# Designing a minibinder for a Thermogutta arrestin-like protein

The binder covers a stretch of strands and loops on an arrestin-like N-terminal domain-containing protein from Thermogutta sp. This surface includes an exposed strand edge, a patch of aromatic and aliphatic side chains, and several charged residues.

The target, which may be one domain of the protein: MEPTILVRLDSPRTTFQPGETLSGEFRLEGATREQLRAVELSVLWYTDGKGDQDLHVRHFERWAPETGDVIIPGRAFRFSTVLPKSPLSYDGLILRIRWCLRLRVFLKEGGEVHEEIPFRLGRTAPARVKLA

The starting 93-residue minibinder: GEDDLEIEFIFKDDDDDEDIVVRIKYSKDDEEDVYIIVIELFDKDDEDDDDKESIIEEFPIEDEEDAKRILRYAIRNAKFMAEDYKEVKKEKQ

Modelled complex:
Amino acid sequence: MEPTILVRLDSPRTTFQPGETLSGEFRLEGATREQLRAVELSVLWYTDGKGDQDLHVRHFERWAPETGDVIIPGRAFRFSTVLPKSPLSYDGLILRIRWCLRLRVFLKEGGEVHEEIPFRLGRTAPARVKLA
Amino acid sequence: GEDDLEIEFIFKDDDDDEDIVVRIKYSKDDEEDVYIIVIELFDKDDEDDDDKESIIEEFPIEDEEDAKRILRYAIRNAKFMAEDYKEVKKEKQ
Repeated sequence: MEPTILVRLDSPRTTFQPGETLSGEFRLEGATREQLRAVELSVLWYTDGKGDQDLHVRHFERWAPETGDVIIPGRAFRFSTVLPKSPLSYDGLILRIRWCLRLRVFLKEGGEVHEEIPFRLGRTAPARVKLA
Repeated sequence: GEDDLEIEFIFKDDDDDEDIVVRIKYSKDDEEDVYIIVIELFDKDDEDDDDKESIIEEFPIEDEEDAKRILRYAIRNAKFMAEDYKEVKKEKQ
């Protein structure tokens, strides 16, 4: 049985300003402590388009019993990070920059489950396009 | 600047006679304390035309590591960007 990841942001928005705090909580349901190897939380941006993606993690947290962390299924875990000033989300014709909050739960028997919450960082100036 | 970079790729399409230029510029704006990446795409035959059709996408980025990642992505994917440019031009015709 795979656990379910429940994420709740303190602000129910999809767009955040540079320098603003992204915060909330998550819970794991449908799992026992014995099943869990680790939980990772990432705030990251990535390039989107044809070809290979590039990605940069700007905030990272990890909980693992092997490092003495306590992971209690059903218990809410808080997170908070200040969003950087750049790169802003960008919806260009040739390059796109996308942001998300990602949660990954690793199981001792192998495999993982994940949840991804997309958001926009800021407002971008329009791309300059000179086409007829 | 001492870290400025300008790279130009010229792509030919076997099914098309027009060469596509992908020009990538990287520079530091010391006054604004940001890195600026500019990606410009245009037909090579129009290179000397100041009023040429083009796509220009510009990215001011504060963090040097983020800027270098975007620069690396643009260089690595320049051919695909040229392909996107041709599709956009076809749709506008």

All structures and effects on binding described here come from computation, not experiment. Each variant is made from the working design, the best so far, and compared with it.

## 1. What does Phe80Asp do?

It is predicted to be tolerated, and the working design stays. Aspartate on the binder's helix lies against target Lys50 and Gly51 just as phenylalanine does, suggesting that the ring is dispensable. Nearby, binder Asp84 loses its salt bridge to target Lys50.

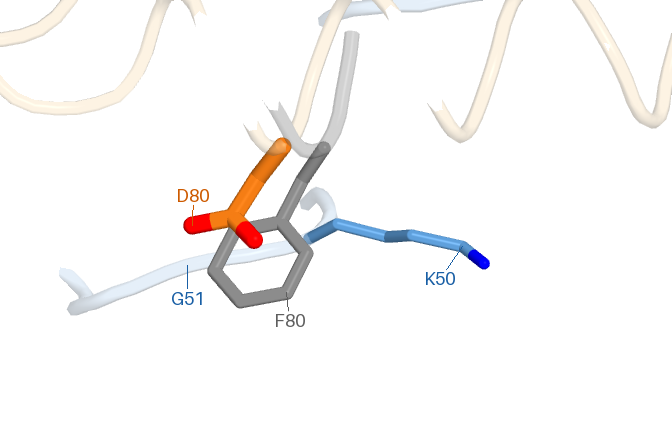
Phe80Asp, with the old side chain gray, the new one orange, and target Lys50 and Gly51 blue. Each close-up shows one of several predicted models, with close polar atoms joined by dashes; the text follows the consensus of the predictions, so the two can differ.

## 2. Does Lys52Val make a difference?

This loop change is predicted to be neutral and is not kept. Either side chain only grazes target Lys130, so there is probably little to gain or lose.

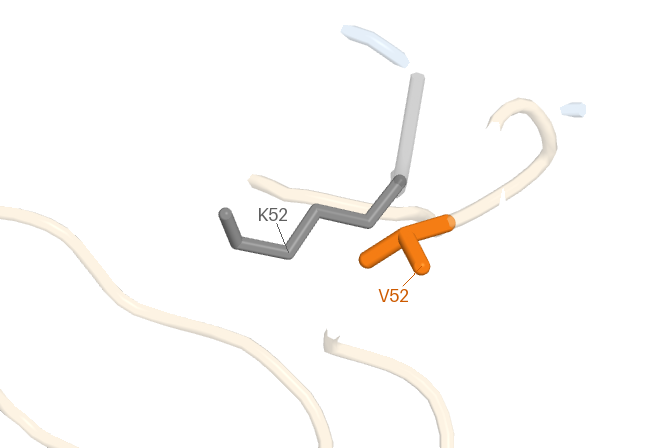
Lys52Val, with no target residue near enough to be drawn.

## 3. How does Glu62Gln/Tyr73Gln/Asp84Asn fare?

It is predicted to destabilize the complex and is dropped. Binder loop position 62 lets go of target Lys85 and Ser86. On the helix, position 73 trades its contacts with target Thr47, Lys50, Asp52, Asp54 and Leu95 for packing against Trp45. Binder Asn84 replaces a salt bridge to target Lys50 with a hydrogen bond to the Leu93 backbone. Any of these changes could be responsible.

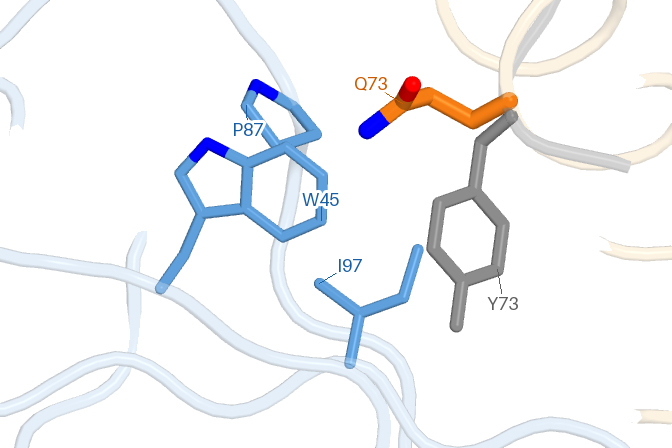
Tyr73Gln near target Trp45, Pro87 and Ile97, with the old binder superimposed on the new pose.

## 4. What follows from Leu41Asp/Pro60Phe/Asp66Asn?

The combination is predicted to be damaging and is set aside. In the binder's strands, Asp41 largely loses leucine's contact with target Ile94, while position 60 stays peripheral. On the helix, neutral Asn66 still meets target Trp45 but loses the salt bridge to Arg58 and hydrogen bonds to Trp45 and His56. Both adding a charge near a hydrophobic residue and removing a paired one are plausible costs.

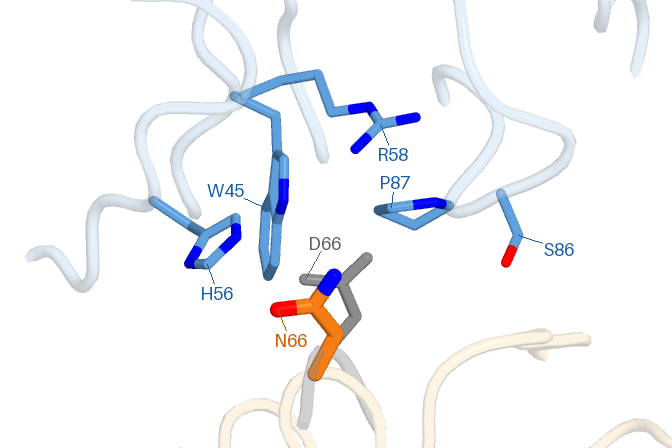
Asp66Asn among target Trp45, His56, Arg58, Ser86 and Pro87.

## 5. What happens with Ile61Lys?

It is predicted to be severely damaging and is discarded. The original strand isoleucine only brushes target Ser86, and the variant cannot be placed reliably on the target, so contacts offer no explanation. Isoleucine may instead support the binder's own fold.

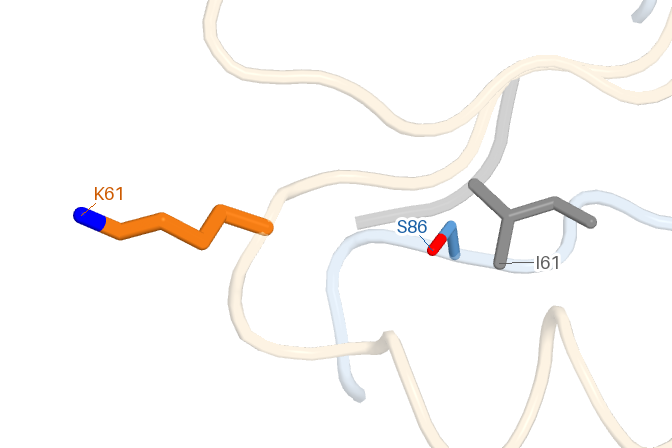
Ile61Lys near target Ser86, with the variant superimposed on the earlier design's pose.

## 6. What is the effect of Glu65His/Tyr73Thr/Arg76Ala?

These helix changes are predicted to be tolerated, but are not adopted. Binder His65 scarcely reaches target His56, binder Thr73 retains only target Thr47, and alanine cannot keep the salt bridge to target Asp54. New contacts from binder Glu58 and Met81 to target Tyr90 and Leu95, respectively, may compensate.

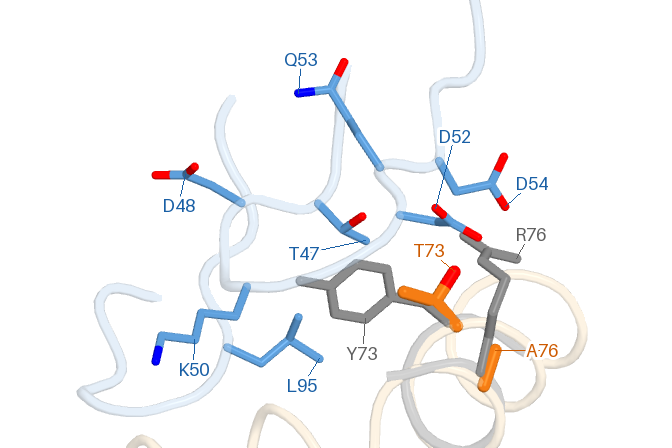
Tyr73Thr and Arg76Ala near target Thr47, Asp52, Asp54 and Leu95.

## 7. How does the complex respond to Leu41Tyr/Ile70Asp/Lys89Arg?

The variant is predicted to destabilize it greatly and is dropped. No dependable bound arrangement emerges, so the new contacts are unknown. Binder Ile70 normally rests against target Trp45, and a charge on this hydrophobic helix face could be costly, though that change is not tested alone.

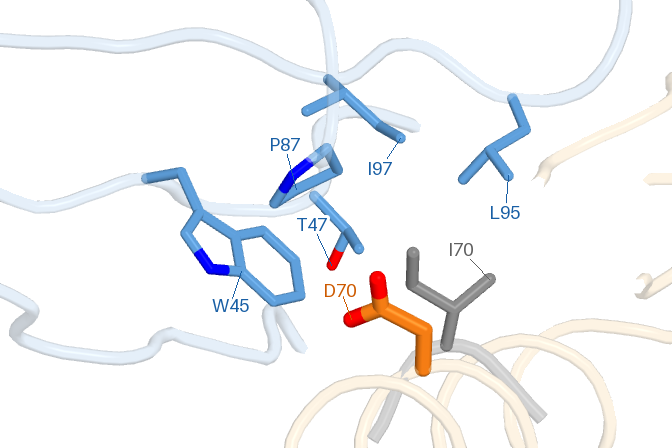
Ile70Asp near target Trp45, Pro87, Leu95 and Ile97, with the variant overlaid on the earlier design's pose.

## 8. Does Ile39Val/Phe59Tyr/Pro60Met matter?

These strand changes are predicted to leave stability about the same and are not kept. Binder Tyr59 holds target Tyr90 and Leu95 but loses Ile97, while binder positions 39 and 60 give up only marginal contacts. New salt bridges to target Lys130 and Asp54 may offset the losses.

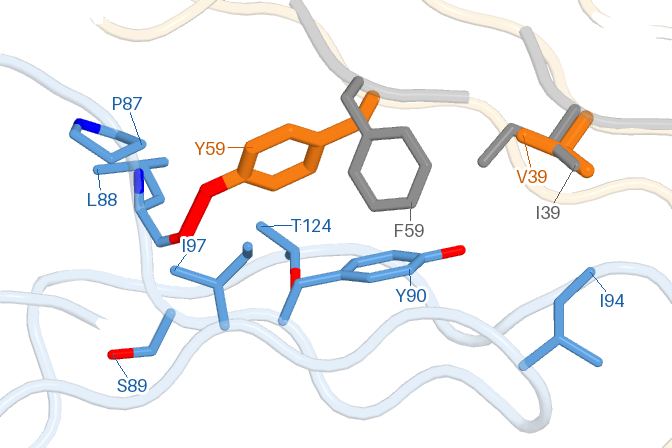
Phe59Tyr and Ile39Val near target Tyr90, Ile94 and Ile97.

## 9. What comes of Ile61Thr/Glu65Arg/Asp66Glu?

It is predicted to be damaging, so the working design stands. Binder Thr61 and Glu66 both hydrogen-bond to target Ser86. The longer glutamate keeps the salt bridge to target Arg58 but loses Trp45 and His56, and binder positions 62, 65 and 70 also lose contacts. Preserving the charge at position 66 does not appear sufficient in this combination.

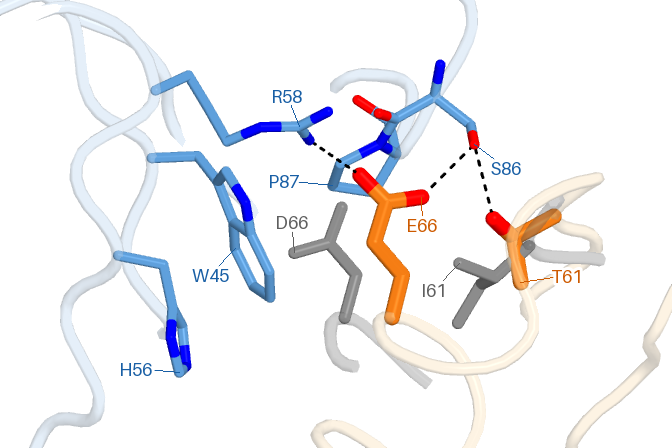
Asp66Glu and Ile61Thr with target Trp45, His56, Arg58 and Ser86.

## 10. What about Phe80Glu?

Glutamate is predicted to be tolerated, and is not carried forward. It touches target Lys50 but no longer Gly51. Like the aspartate variant, this suggests that an acid can stand in for the ring beside a positively charged lysine.

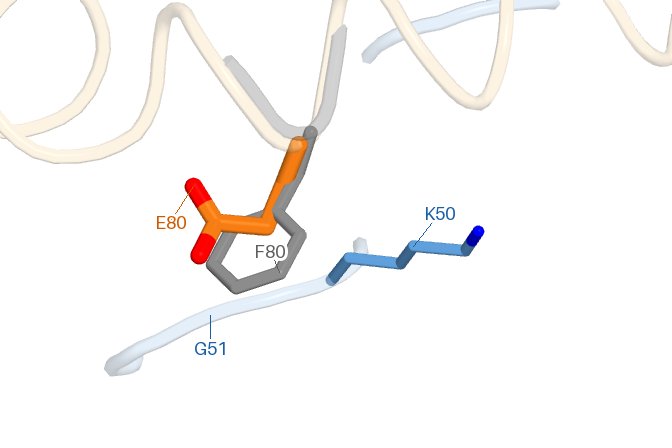
Phe80Glu beside target Lys50 and Gly51.

## 11. How does Glu53Leu/Arg69His/Tyr73Gln compare?

Its predicted effect is neutral, leaving the working design in place. Binder Leu53 keeps only target Leu131, and binder His69 exchanges a salt bridge to target Asp54 for a hydrogen bond. Binder Gln73 hydrogen-bonds to target Thr47 and the Asp52 backbone, so polar contacts may substitute for tyrosine's packing. Tyr73Gln alone therefore need not explain variant 3.

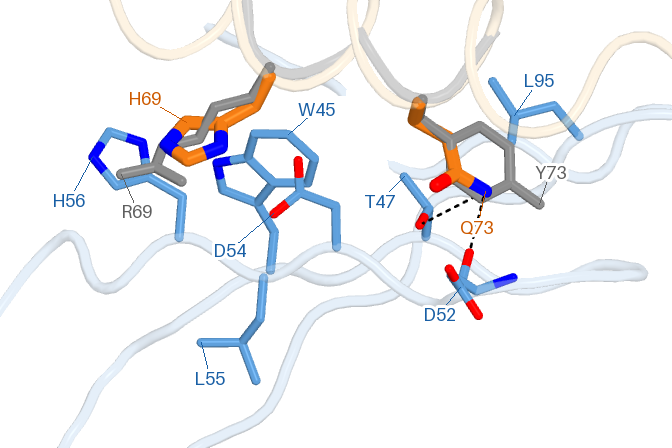
Tyr73Gln and Arg69His near target Trp45, Thr47, Asp52, Asp54 and His56.

## 12. What does Leu41Tyr do alone?

It is predicted to stabilize the complex greatly, and this variant becomes the working design. Like leucine, tyrosine on this strand meets target Ile94, but its broad ring may cover that hydrophobic side chain better.

Other contacts shift too. Binder Ile55 reaches target Leu93, and binder Glu58 and Asp66 gain hydrogen bonds to target Tyr90 and Ser86, respectively, although Glu58 loses its salt bridge to target Arg128. The damage in variant 7 thus probably involves its other changes.

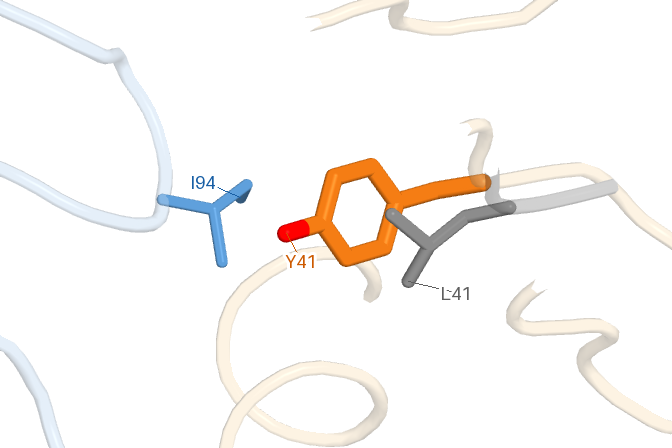
Leu41Tyr beside target Ile94.

## 13. Where does Glu53Asn/Ser54Tyr/Glu57Arg lead?

It is predicted to be highly damaging and is discarded. Binder Asn53 still touches target Leu131, and binder Tyr54 preserves backbone pairing with target Lys130. Binder Arg57, however, loses glutamate's hydrogen bonds to the backbone of target Leu93, Ile94 and Leu95, while binder Tyr41 parts from Ile94. A carboxylate can accept bonds from backbone NH groups and arginine's side chain cannot, making Glu57Arg the likeliest cause, though it is not isolated.

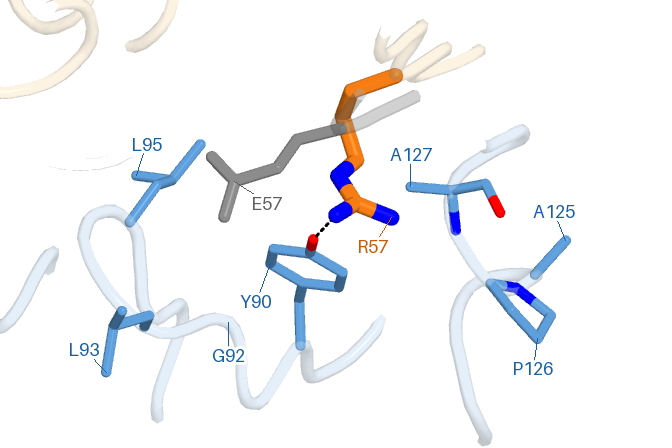
Glu57Arg near target Tyr90, Gly92, Leu93, Leu95 and Ala127.

## 14. How does Glu58Leu turn out?

This strand change is predicted to destabilize the complex sharply and is not kept. Its backbone hydrogen bond to target Tyr90 survives, so the contacts do not account for the result. Glutamate may offer favorable charge near target Arg128 even without a salt bridge.

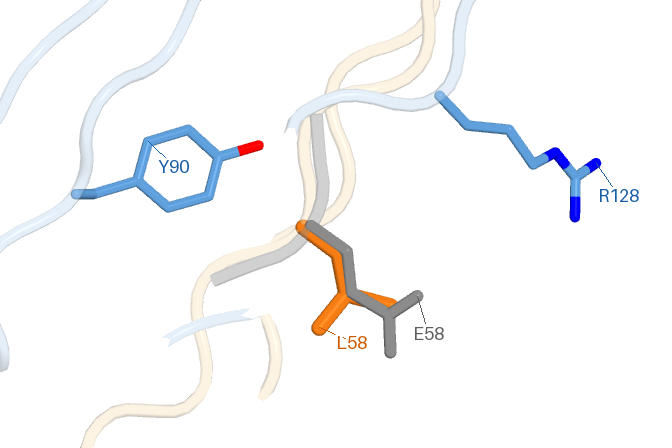
Glu58Leu with target Tyr90 and Arg128.

## 15. What results from Phe59Leu/Phe80Asp/Val88Ile?

The set is predicted to be advantageous, and all three changes join the working design. Binder Leu59 retains target Tyr90 and Leu95 but not Ile97, and binder Asp80 stays against target Lys50 and Gly51. On the helix, the larger Ile88 reaches target Leu93 as well as Ile94, which binder Tyr85 now also touches. Fuller hydrophobic coverage may explain the gain, but no single change can be credited.

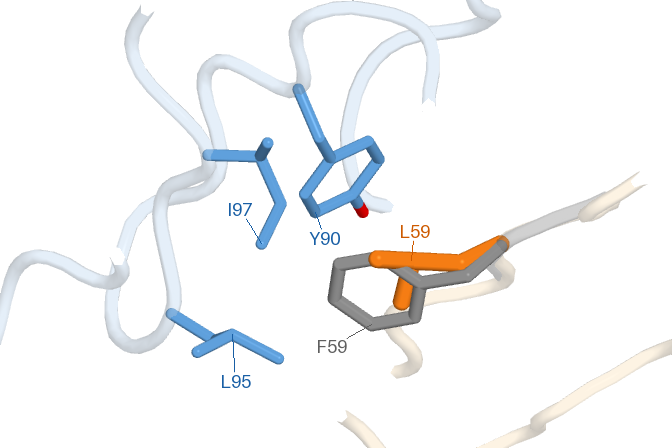
Phe59Leu with target Tyr90, Leu95 and Ile97.

## 16. What does Ile61Trp/Glu62Lys/Tyr73Ile do?

It is predicted to be very damaging and is dropped. Binder Trp61 gains contact with target Ser86, Pro87 and Ile97, and binder Lys62 lies against the like-charged target Lys85. Binder Ile73 loses target Leu95 and the hydrogen bond to Asp52, while binder Ile70 loses target Pro87. Crowding or charge repulsion could outweigh the added packing.

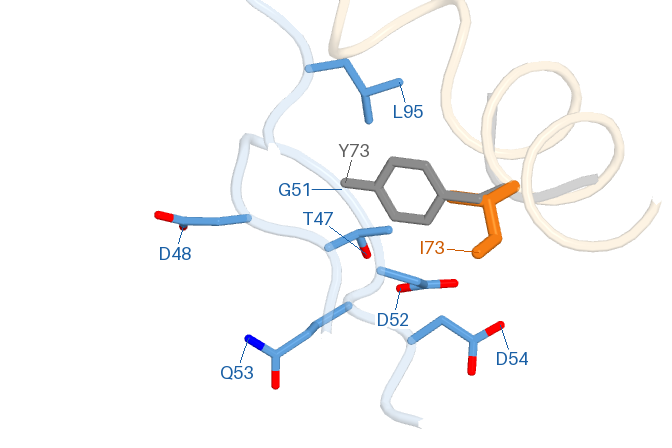
Tyr73Ile near target Thr47, Asp52, Asp54 and Leu95.

## Which design comes out best?

Variant 15, carrying Leu41Tyr/Phe59Leu/Phe80Asp/Val88Ile, is predicted to form a far more stable complex than the starting design, and its interface is modelled with confidence.

Its sequence: GEDDLEIEFIFKDDDDDEDIVVRIKYSKDDEEDVYIIVIEYFDKDDEDDDDKESIIEELPIEDEEDAKRILRYAIRNAKDMAEDYKEIKKEKQ

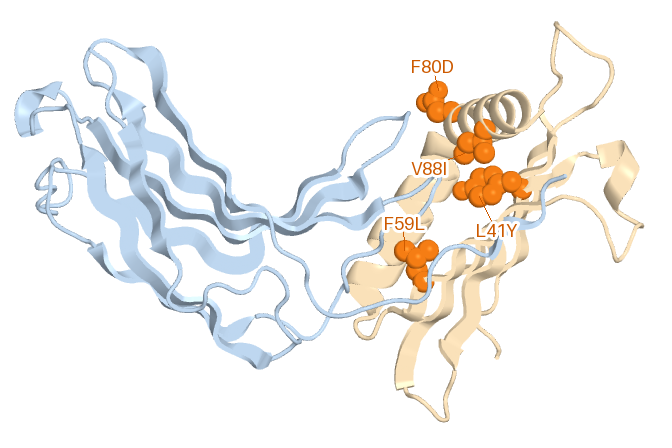
The whole final complex, with the target pale blue, the binder pale orange and side chains that differ from the start as orange spheres.

## What does this target want from a binder?

The predictions favor a strand whose positions 54 and 56 pair with the backbone of target Lys130 and Arg128. Binder Glu57 then hydrogen-bonds to the target's Leu93–Leu95 loop, with another glutamate at position 58. They also favor aromatic and aliphatic cover: binder Tyr41, Met81, Tyr85 and Ile88 around target Ile94, and a hydrophobic residue 59 against target Tyr90 and Leu95.

Along the helix, the favored designs keep Asp66 facing target Arg58 and Ile70 against target Trp45. Binder position 80 accepts a ring or an acid, and position 73 accepts threonine or glutamine in some combinations.

The predictions argue most directly against lysine in place of binder Ile61 and leucine in place of Glu58. From combined changes alone, they also caution against arginine at 57, aspartate at 41 or 70, and replacing Asp66.